An antibody Fv designed against cyanobacterial ClpS

The starting design was an antibody Fv modelled against the ATP-dependent Clp protease adapter protein ClpS from Cyanobacteriota. Its heavy chain lay across a helical surface, and its light chain held the adjoining loop.

Target sequence: MSVEIIQKPSTVRKLAPRYRVLLHNDDFNPMEYVVQTLMATVPSLTQPQAVNVMMEAHTNGMGLVIVCALEHAEFYAETLNNHGLSSSIEPDD

Starting design: VH: QVQLVQSGAEVKKPGASVKVSCKASGYTFTDYFMNWMRQAPGQGLEWMGWIYPKFGWTTYADKFQGRVTFTLDTSISTAYMELSRLRSDDTAVYYCARLDDDLLGLDYWGQGTLVTVSS VL: DVVMTQSPLSLPVTLGQPASISCRSSQSLVDADGDNSLHWYLQKPGQSPQLLIYLASNRYSGVPDRFSGSGSGTDFTLKISRVEAEDVGVYYCMQNLGAHSTFGQGTKLEIK

Computed backbone of the complex, before any changes:
């Protein structure tokens, strides 16, 4: 499920808001599937980064996938959810 | 004192298989991705794939999918690359290299293993 | 897969003169941390490749400061401020963002 966007600023020259894409713990999928899906969905993840995200979600209940613009964050979270993972977004202060 | 030592040169006939070993020392073997590359005579480097020793996960370059298999013996800190159904154009020097998890580059390489495939 | 294109492929250089090698990727190499997942290697004659520059611009341990890397996104450069005889060999750029890695074709540096 994606987060609703309230409204964008009228000028594109301002710093665009950043969003955190989160991966939540998942006891249903094998760890390898999680890592492979992260790398396939988020092309800017390296192999060690994808492993770290999965391990953070496993160990701490939540892992930070990436910080990016809302448009990309919504796409990533939606795509991860469509592949059976649990993902959400939130504003990056 | 990180070191990767590969097995010796091999001569094979077309249709055979070859298994190259890469013995790691000086670091925690299971903590670092191991990559495999090859280099045909007079040609550039070609990435073949990686294995993550902690979990045994593998990824293969599309060109080698279905012909290459990476395996491990973690008790002796050794990675293996097996290439099957060899062809003459598989003649190359094969390298293992460690992926550093901070630098994200291949910081240590094996000495290379020449595999010659000829009739 | 991401295509890595190096130029030139052959680089004859006079001792003591600068050298510059270009590497371009078919897509952005910026990773989730904001670093460029682009690395440079030197393969001296008869040797295994050795890491020179990691994450586009950082010199690996023991690499002389005459080597420098720059660039971002899709366009990267390796520079040697004053070429020495020991710099002879083939230089490769490599990307390792995502699941698959790829090398450039290599640039052969020769003294002339």
């Amino acid at each position: 499920m994606s987060v609703e966007i309230i409204q964008k600023p009228s000028t594109v020259r301002k710093l665009a808001p950043r969003y955190r894409v989160l991966l939540h713990n998942d006891d249903f999928n094998p760890m390898e599937y999680v890592v492979q899906t992260l790398m396939a969905t988020v092309p800017s993840l390296t192999q060690p980064q994808a492993v770290n995200v999965m391990m953070e979600a496993h160990t701490n209940g939540m892992g930070l996938v990436i910080v990016c613009a809302l448009e990309h964050a919504e796409f990533y979270a939606e795509t991860l959810n469509n592949h059976g993972l649990s993902s959400s977004i939130e504003p990056d202060d | 004192q990180v070191q990767l030592v590969q097995s010796g040169a091999e001569v094979k006939k077309p249709g055979a298989s070859v298994k190259v070993s890469c013995k790691a020392s000086g670091y925690t073997f299971t903590d670092y991705f191991m990559n495999w590359m090859r280099q045909a005579p007079g040609q550039g480097l070609e990435w073949m794939g990686w294995i993550y020793p902690k979990f045994g996960w593998t990824t293969y370059a599309d060109k080698f999918q279905g012909r290459v298999t990476f395996t491990l013996d973690t008790s002796i800190s050794t990675a293996y690359m097996e290439l099957s159904r060899l062809r003459s154009d598989d003649t190359a020097v094969y390298y293992c290299a460690r992926l550093d998890d901070d630098l994200l580059g291949l910081d240590y390489w094996g000495q290379g293993t020449l595999v010659t495939v000829s009739s | 897969d991401v295509v890595m294109t190096q130029s030139p492929l052959s680089l004859p250089v006079t001792l003591g003169q600068p050298a510059s090698i270009s590497c371009r990727s078919s897509q952005s190499l910026v990773d989730a941390d904001g670093d460029n997942s682009l690395h440079w290697y030197l393969q001296k004659p008869g040797q295994s490749p050795q890491l020179l520059i990691y994450l586009a611009s950082n010199r690996y341990s023991g690499v002389p400061d005459r080597f420098s890397g720059s660039g971002s996104g899709t366009d990267f450069t390796l520079k040697i401020s004053r070429v020495e005889a020991e710099d002879v060999g083939v230089y490769y750029c490599m990307q390792n963002l995502g699941a698959h890695s790829t090398f450039g074709q290599g640039t052969k540096l020769e003294i002339k």

Binder residues carry H: for the heavy chain or L: for the light chain, and target residues have no prefix. Numbering is sequential along each chain. All structures and outcomes were computed rather than measured, with each effect drawn from a comparison of predicted interfaces.

On the helices, H:Trp57 covered Met31, Glu32 and Val35, while H:Trp50 met Met39 and Gln47. H:Phe33 lay against Gln47, Pro48 and Val51, joined by H:Tyr52 at Val51 and by H:Leu99 and H:Leu104 at Pro48. Along the target loop, L:Ala32 and L:Gly98 made backbone-to-backbone hydrogen bonds with Ser44 and Leu45, respectively. L:Asp31 and L:Asp33 hydrogen-bonded to Gln49.

Round 1, L:Gly98Ala + L:Ser101Arg, was disfavored by the calculation. The glycine backbone had bonded to Leu45 and Gln47, whereas the serine only grazed Gln47. The variant could not be placed reliably. A side chain at L:98 may crowd that close backbone approach, though the arginine could also have been responsible.

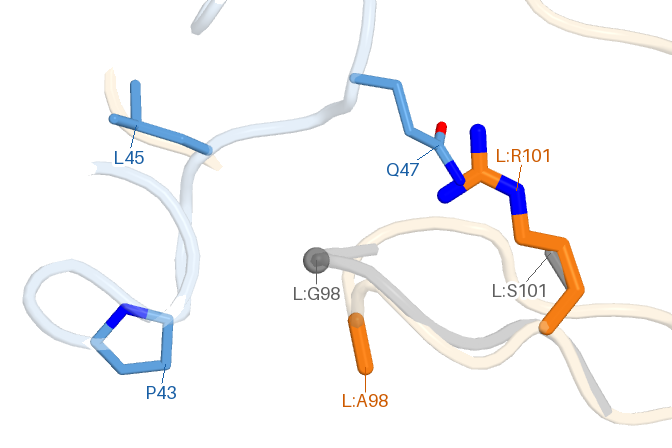
L:Gly98Ala + L:Ser101Arg laid onto the earlier pose near Pro43, Leu45 and Gln47, with old side chains gray, new ones orange and target residues blue. Throughout, dashed lines are the polar contacts of just the one model drawn; the text counts only contacts that most of the models share.

In round 2, H:Trp50Gln + H:Phe55Val + H:Trp57Lys was disfavored. The tryptophans had covered Met31, Val35 and Met39, and the phenylalanine had brushed Met55. No dependable pose emerged, but flexible polar side chains are plausibly poor substitutes for aromatic rings on such a hydrophobic surface.

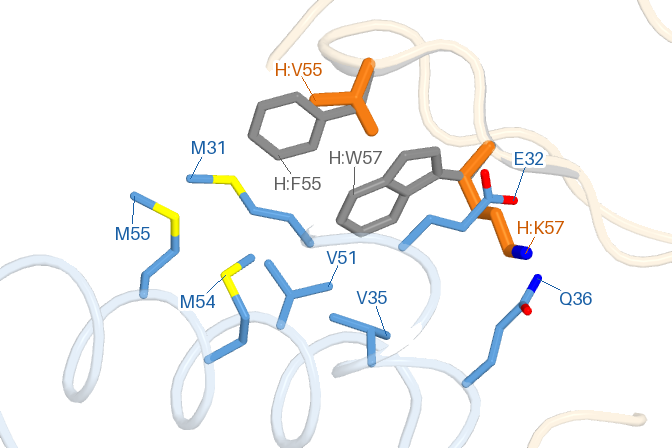
H:Trp57Lys and H:Phe55Val laid onto the earlier pose near Met31, Glu32, Val35 and Met55.

Round 3 tried L:Asn96Ser + L:Gly98Phe, which the calculation disfavored. The asparagine had made only marginal contact with Thr46 and Gln47, and the new pose was uncertain. A bulky ring where glycine had hugged the target loop seems the likelier cause, although neither replacement was tested alone.

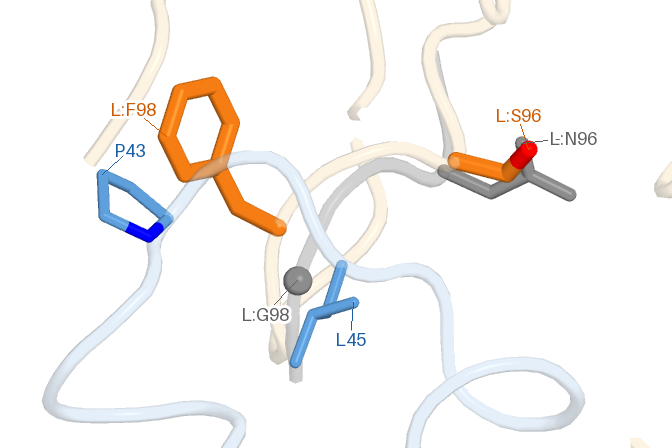
L:Asn96Ser + L:Gly98Phe laid onto the earlier pose beside Pro43 and Leu45.

Round 4, H:Leu104Glu + L:Ala32Val + L:Asp33Glu, was strongly favored and became the incumbent, the design on which further replacements were made. L:Val32 kept the backbone bond to Ser44 and the contact with Ile66, and also nestled against Ser44, Leu45 and Gln49. H:Glu104 traded the Pro48 contact for a hydrogen bond to Thr46, while L:Glu33 lost the bond to Gln49. The branched valine may have filled space that alanine left empty, but the gain belonged to the set as a whole.

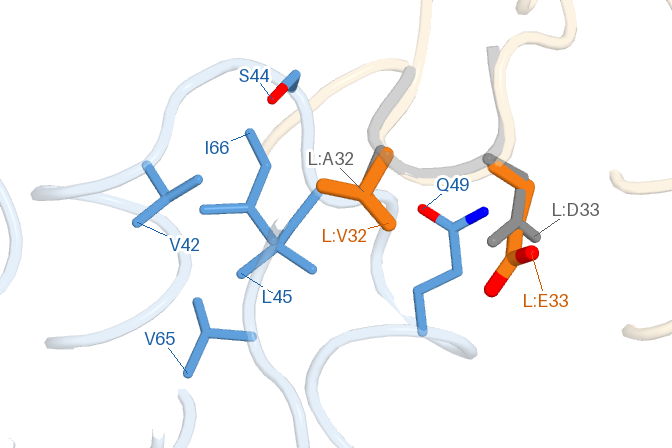
L:Ala32Val and L:Asp33Glu with Ser44, Leu45, Gln49 and Ile66.

H:Leu99Ser + L:Asp31Leu, in round 5, was strongly disfavored. It removed a leucine that had rested on Pro48 and a carboxylate that had bonded to Gln49. Either loss might have mattered, and the model offered no trustworthy pose to distinguish them.

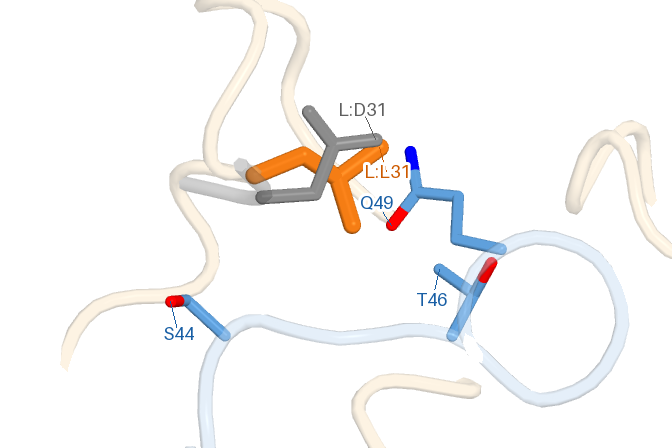
L:Asp31Leu laid onto the earlier pose near Ser44, Thr46 and Gln49.

Round 6 brought H:Phe33Trp + L:Gly98Met, and the calculation disfavored it heavily. Both replacements added bulk at close contacts, one against Gln47, Pro48 and Val51 and the other at the backbone bond to Leu45. Crowding is a reasonable inference, though the variant's placement was too uncertain to show it.

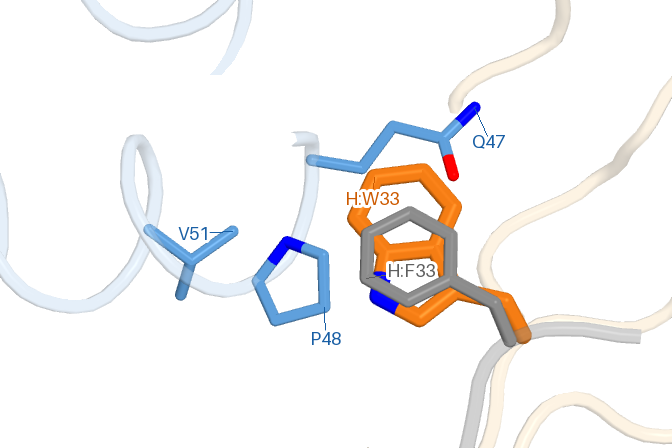
H:Phe33Trp with Gln47, Pro48 and Val51.

In round 7, H:Glu104Val + L:Asp31Ser was disfavored. The valine still touched Thr46 but could not hydrogen-bond to it. The serine kept a hydrogen bond to Gln49 while losing the aspartate's packing there. The shorter side chains may simply have engaged this patch less fully.

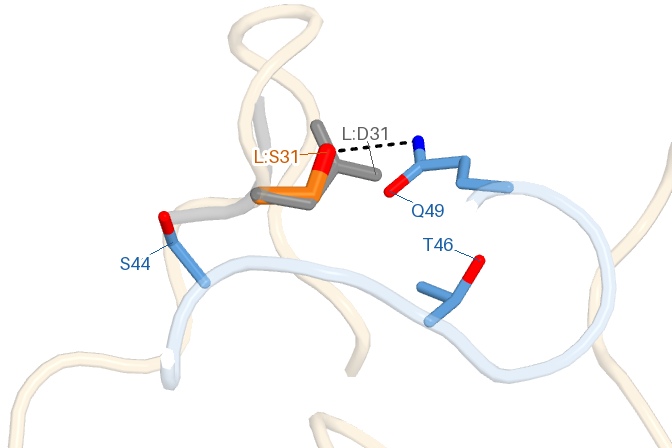
L:Asp31Ser with Ser44, Thr46 and Gln49.

Round 8 combined H:Glu104Met + L:Val32Leu + L:Ala99Gln and was disfavored by a wide margin. The Fv took a different pose, with H:Met104 against Ser10, Thr11 and Lys14. L:Gln99 bonded to the Leu15 backbone, whereas the alanine had touched Met39, and L:Leu32 kept none of the valine's contacts. The new side chains may have fitted the original site poorly, but the contacts did not reveal which caused the move.

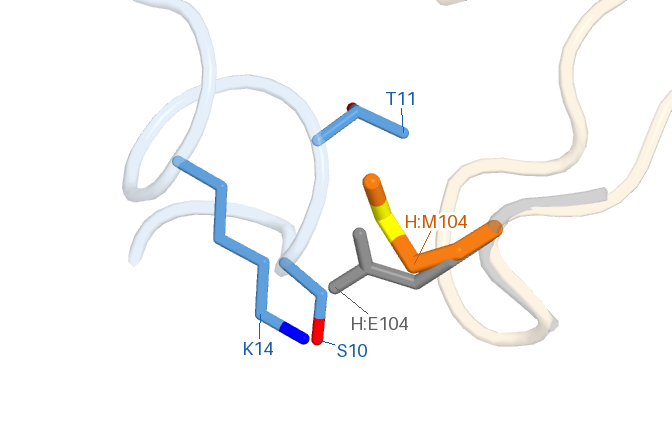
H:Glu104Met near Ser10, Thr11 and Lys14, with the old binder laid onto the new pose.

Round 9, H:Trp57Phe + L:Ser37Asn, was favored by the calculation, and both replacements were carried forward. The phenylalanine retained Met31, Glu32 and Val35 and also reached Met54. Nearby, H:Phe55 settled against Met55, and the H:Thr58 backbone gained hydrogen bonds to Glu32 and Gln36. Position L:37 only skimmed Thr46 before and after. This suggests, without isolating the effect, that the smaller ring let its loop sit closer to the helices.

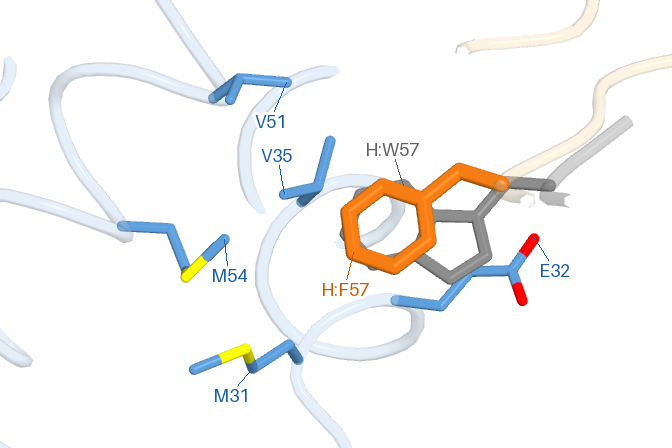
H:Trp57Phe with Met31, Glu32, Val35, Val51 and Met54.

H:Leu103Met + H:Glu104Leu followed in round 10 and was favored, giving a new incumbent. The restored leucine returned to Pro48, giving up the bond to Thr46, and L:Asp31 exchanged its Gln49 hydrogen bond for contact with Thr46. Position H:103 had no persistent target contact in either form. Leucine against the nonpolar proline ring may suit this spot better than a charge, in which case the glutamate was probably not the source of the gain in round 4.

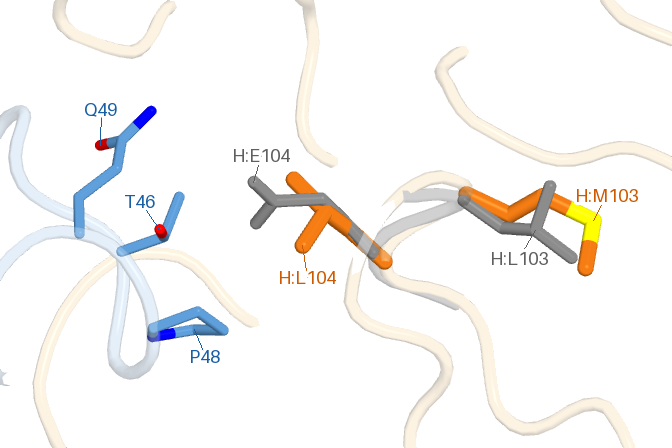
H:Leu103Met + H:Glu104Leu with Thr46, Pro48 and Gln49.

For round 11, H:Thr58Arg + L:Asn37Tyr was strongly disfavored. The threonine had bonded to Glu32 and Gln36 through its backbone, and the asparagine had lain just within reach of Thr46. Both new side chains were much larger and may have disturbed the fit, but without a reliable pose the cause stayed unclear.

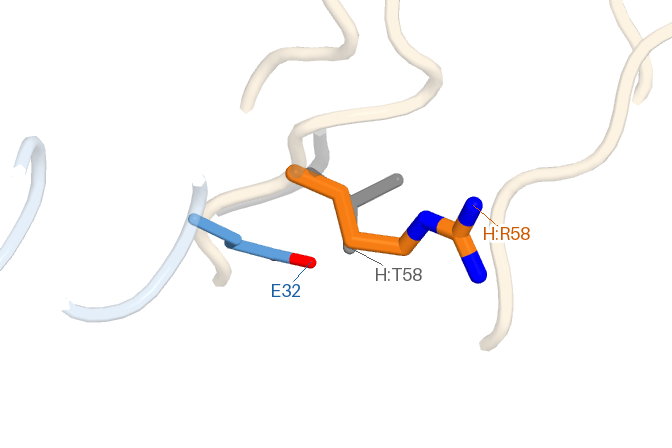
H:Thr58Arg with Glu32.

Round 12 tested H:Trp50Met + H:Leu99Met + L:Glu33Gln, which came out disfavored. H:Met50 kept Gln47 but lost Met39, while the other replacements preserved their contacts. H:Thr58 and H:Thr59 lost their bonds to Gln36, the latter bonding to Gln47 instead, and L:Val32 slipped off Gln49. New contacts of H:Phe55 with Met31 and H:Phe57 with Val51 evidently did not compensate. Spanning Met39 and Gln47 may take the breadth of a tryptophan ring.

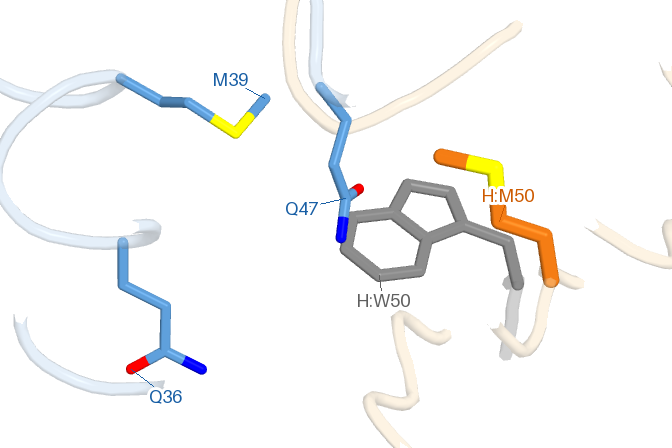
H:Trp50Met with Gln36, Met39 and Gln47.

In round 13, H:Phe33Tyr + L:Ala99Ser was heavily disfavored by the calculation. The tyrosine held Gln47 and Pro48 but lost Val51, and the serine scarcely reached Met39. H:Trp50, H:Tyr52 and H:Phe57 came away from Met39, Val51 and Val35, respectively, although H:Phe55 gained Met31 and L:Asp31 regained Gln49. Each replacement added a hydroxyl beside nonpolar target surface, which may have loosened the surrounding packing.

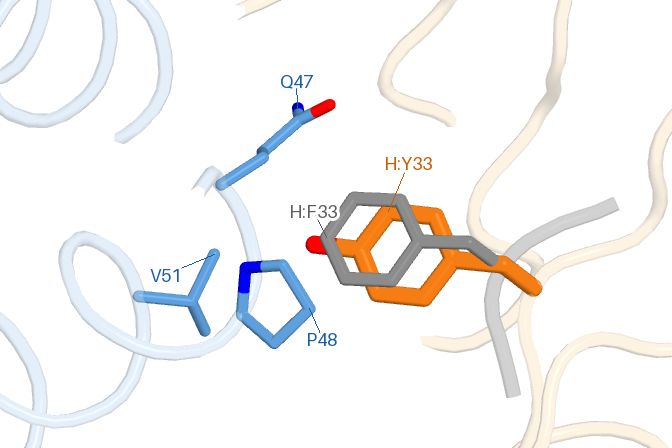
H:Phe33Tyr with Gln47, Pro48 and Val51.

Round 14, H:Leu99Gln + L:Asp31Ser, was neither favored nor disfavored, so the incumbent stayed. The glutamine swapped contact with Pro48 for a hydrogen bond to Gln47, and the serine only brushed Ser44 and Thr46. H:Leu104 picked up Thr46, while H:Phe33 lost Val51 and L:Val32 lost Gln49. The gains and losses appear to have roughly cancelled.

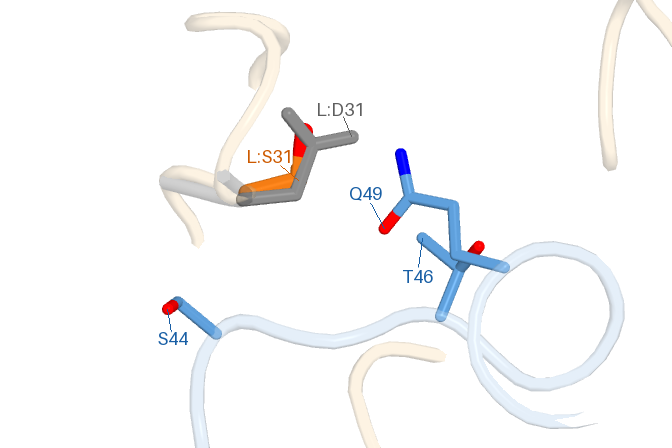
L:Asp31Ser beside Ser44, Thr46 and Gln49.

Round 15 introduced H:Phe57Trp + L:Asn96Glu, and the calculation strongly disfavored it. With tryptophan back, the Met54 contact and the H:Thr58 backbone bonds disappeared, and H:Trp50 lost Met39. This mirrored round 9 and supported the case for the smaller ring. The glutamate lay only at the fringe of Thr46 and Gln47, but its charge may have added to the penalty.

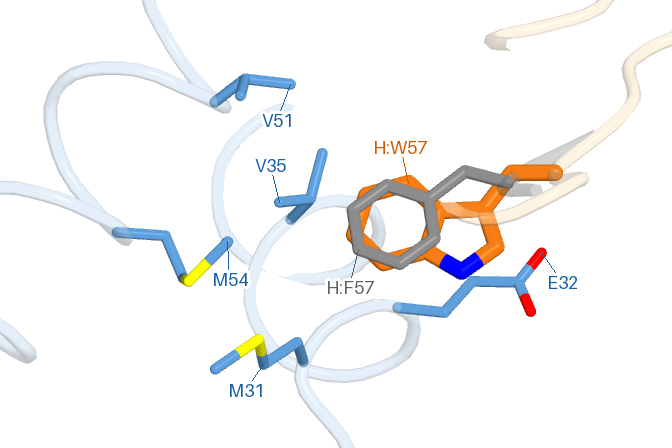
H:Phe57Trp with Met31, Glu32, Val35, Val51 and Met54.

In round 16, L:Val32Ile + L:His100Arg was about neutral and was not kept. Isoleucine reproduced the valine's contacts, including the backbone bond to Ser44, so either beta-branched residue seems to fit. Neither histidine nor arginine at L:100 engaged the target consistently.

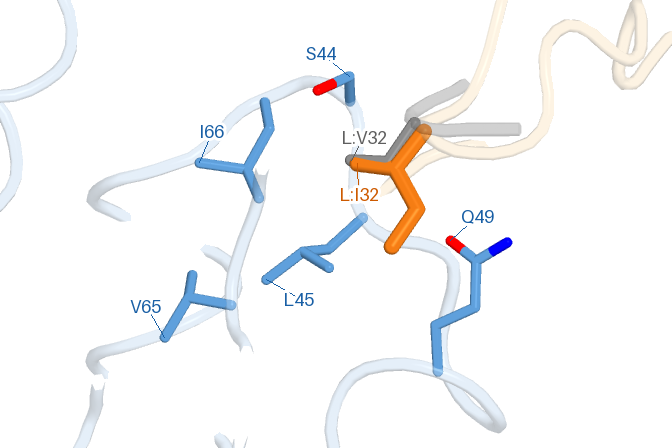
L:Val32Ile with Ser44, Leu45, Gln49, Val65 and Ile66.

The best design overall was the incumbent from round 10, which was strongly favored over the start and had a confidently predicted interface. It carried H:Trp57Phe + H:Leu103Met + L:Ala32Val + L:Asp33Glu + L:Ser37Asn.

Final design: VH: QVQLVQSGAEVKKPGASVKVSCKASGYTFTDYFMNWMRQAPGQGLEWMGWIYPKFGFTTYADKFQGRVTFTLDTSISTAYMELSRLRSDDTAVYYCARLDDDMLGLDYWGQGTLVTVSS VL: DVVMTQSPLSLPVTLGQPASISCRSSQSLVDVEGDNNLHWYLQKPGQSPQLLIYLASNRYSGVPDRFSGSGSGTDFTLKISRVEAEDVGVYYCMQNLGAHSTFGQGTKLEIK

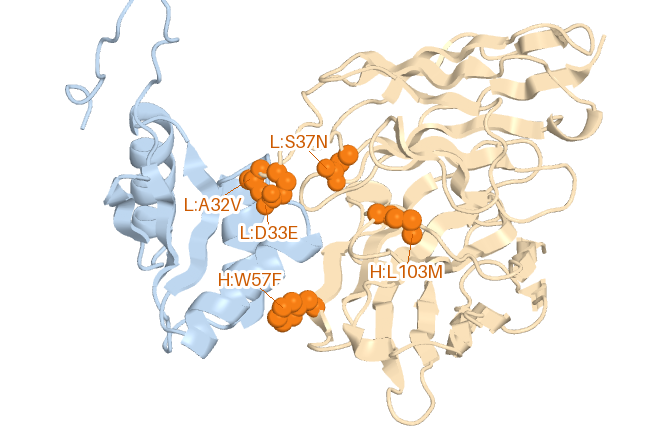
The whole final complex, with the target pale blue, the binder pale orange and the side chains that differ from the start as orange spheres.

Against this target, the predictions favor aromatic and aliphatic cover for the helices. That means phenylalanine at H:57 over Met31, Val35 and Met54, tryptophan at H:50 across Met39 and Gln47, phenylalanine at H:33 against Pro48 and Val51, and leucine at H:104 on Pro48. They also favor backbone hydrogen bonds from H:58 to Glu32 and Gln36, and from L:32 and L:98 to the target loop, with valine or isoleucine at L:32, glycine at L:98 and alanine beside it at L:99. Hydrogen bonds to Gln49 appear dispensable.

Because every round combined replacements, these preferences for single positions remain inferences. With that caution, the predictions argue against any side chain at L:98, a larger or hydroxylated ring at H:33, tryptophan at H:57, and flexible or polar substitutes for the rings at H:50 and H:57.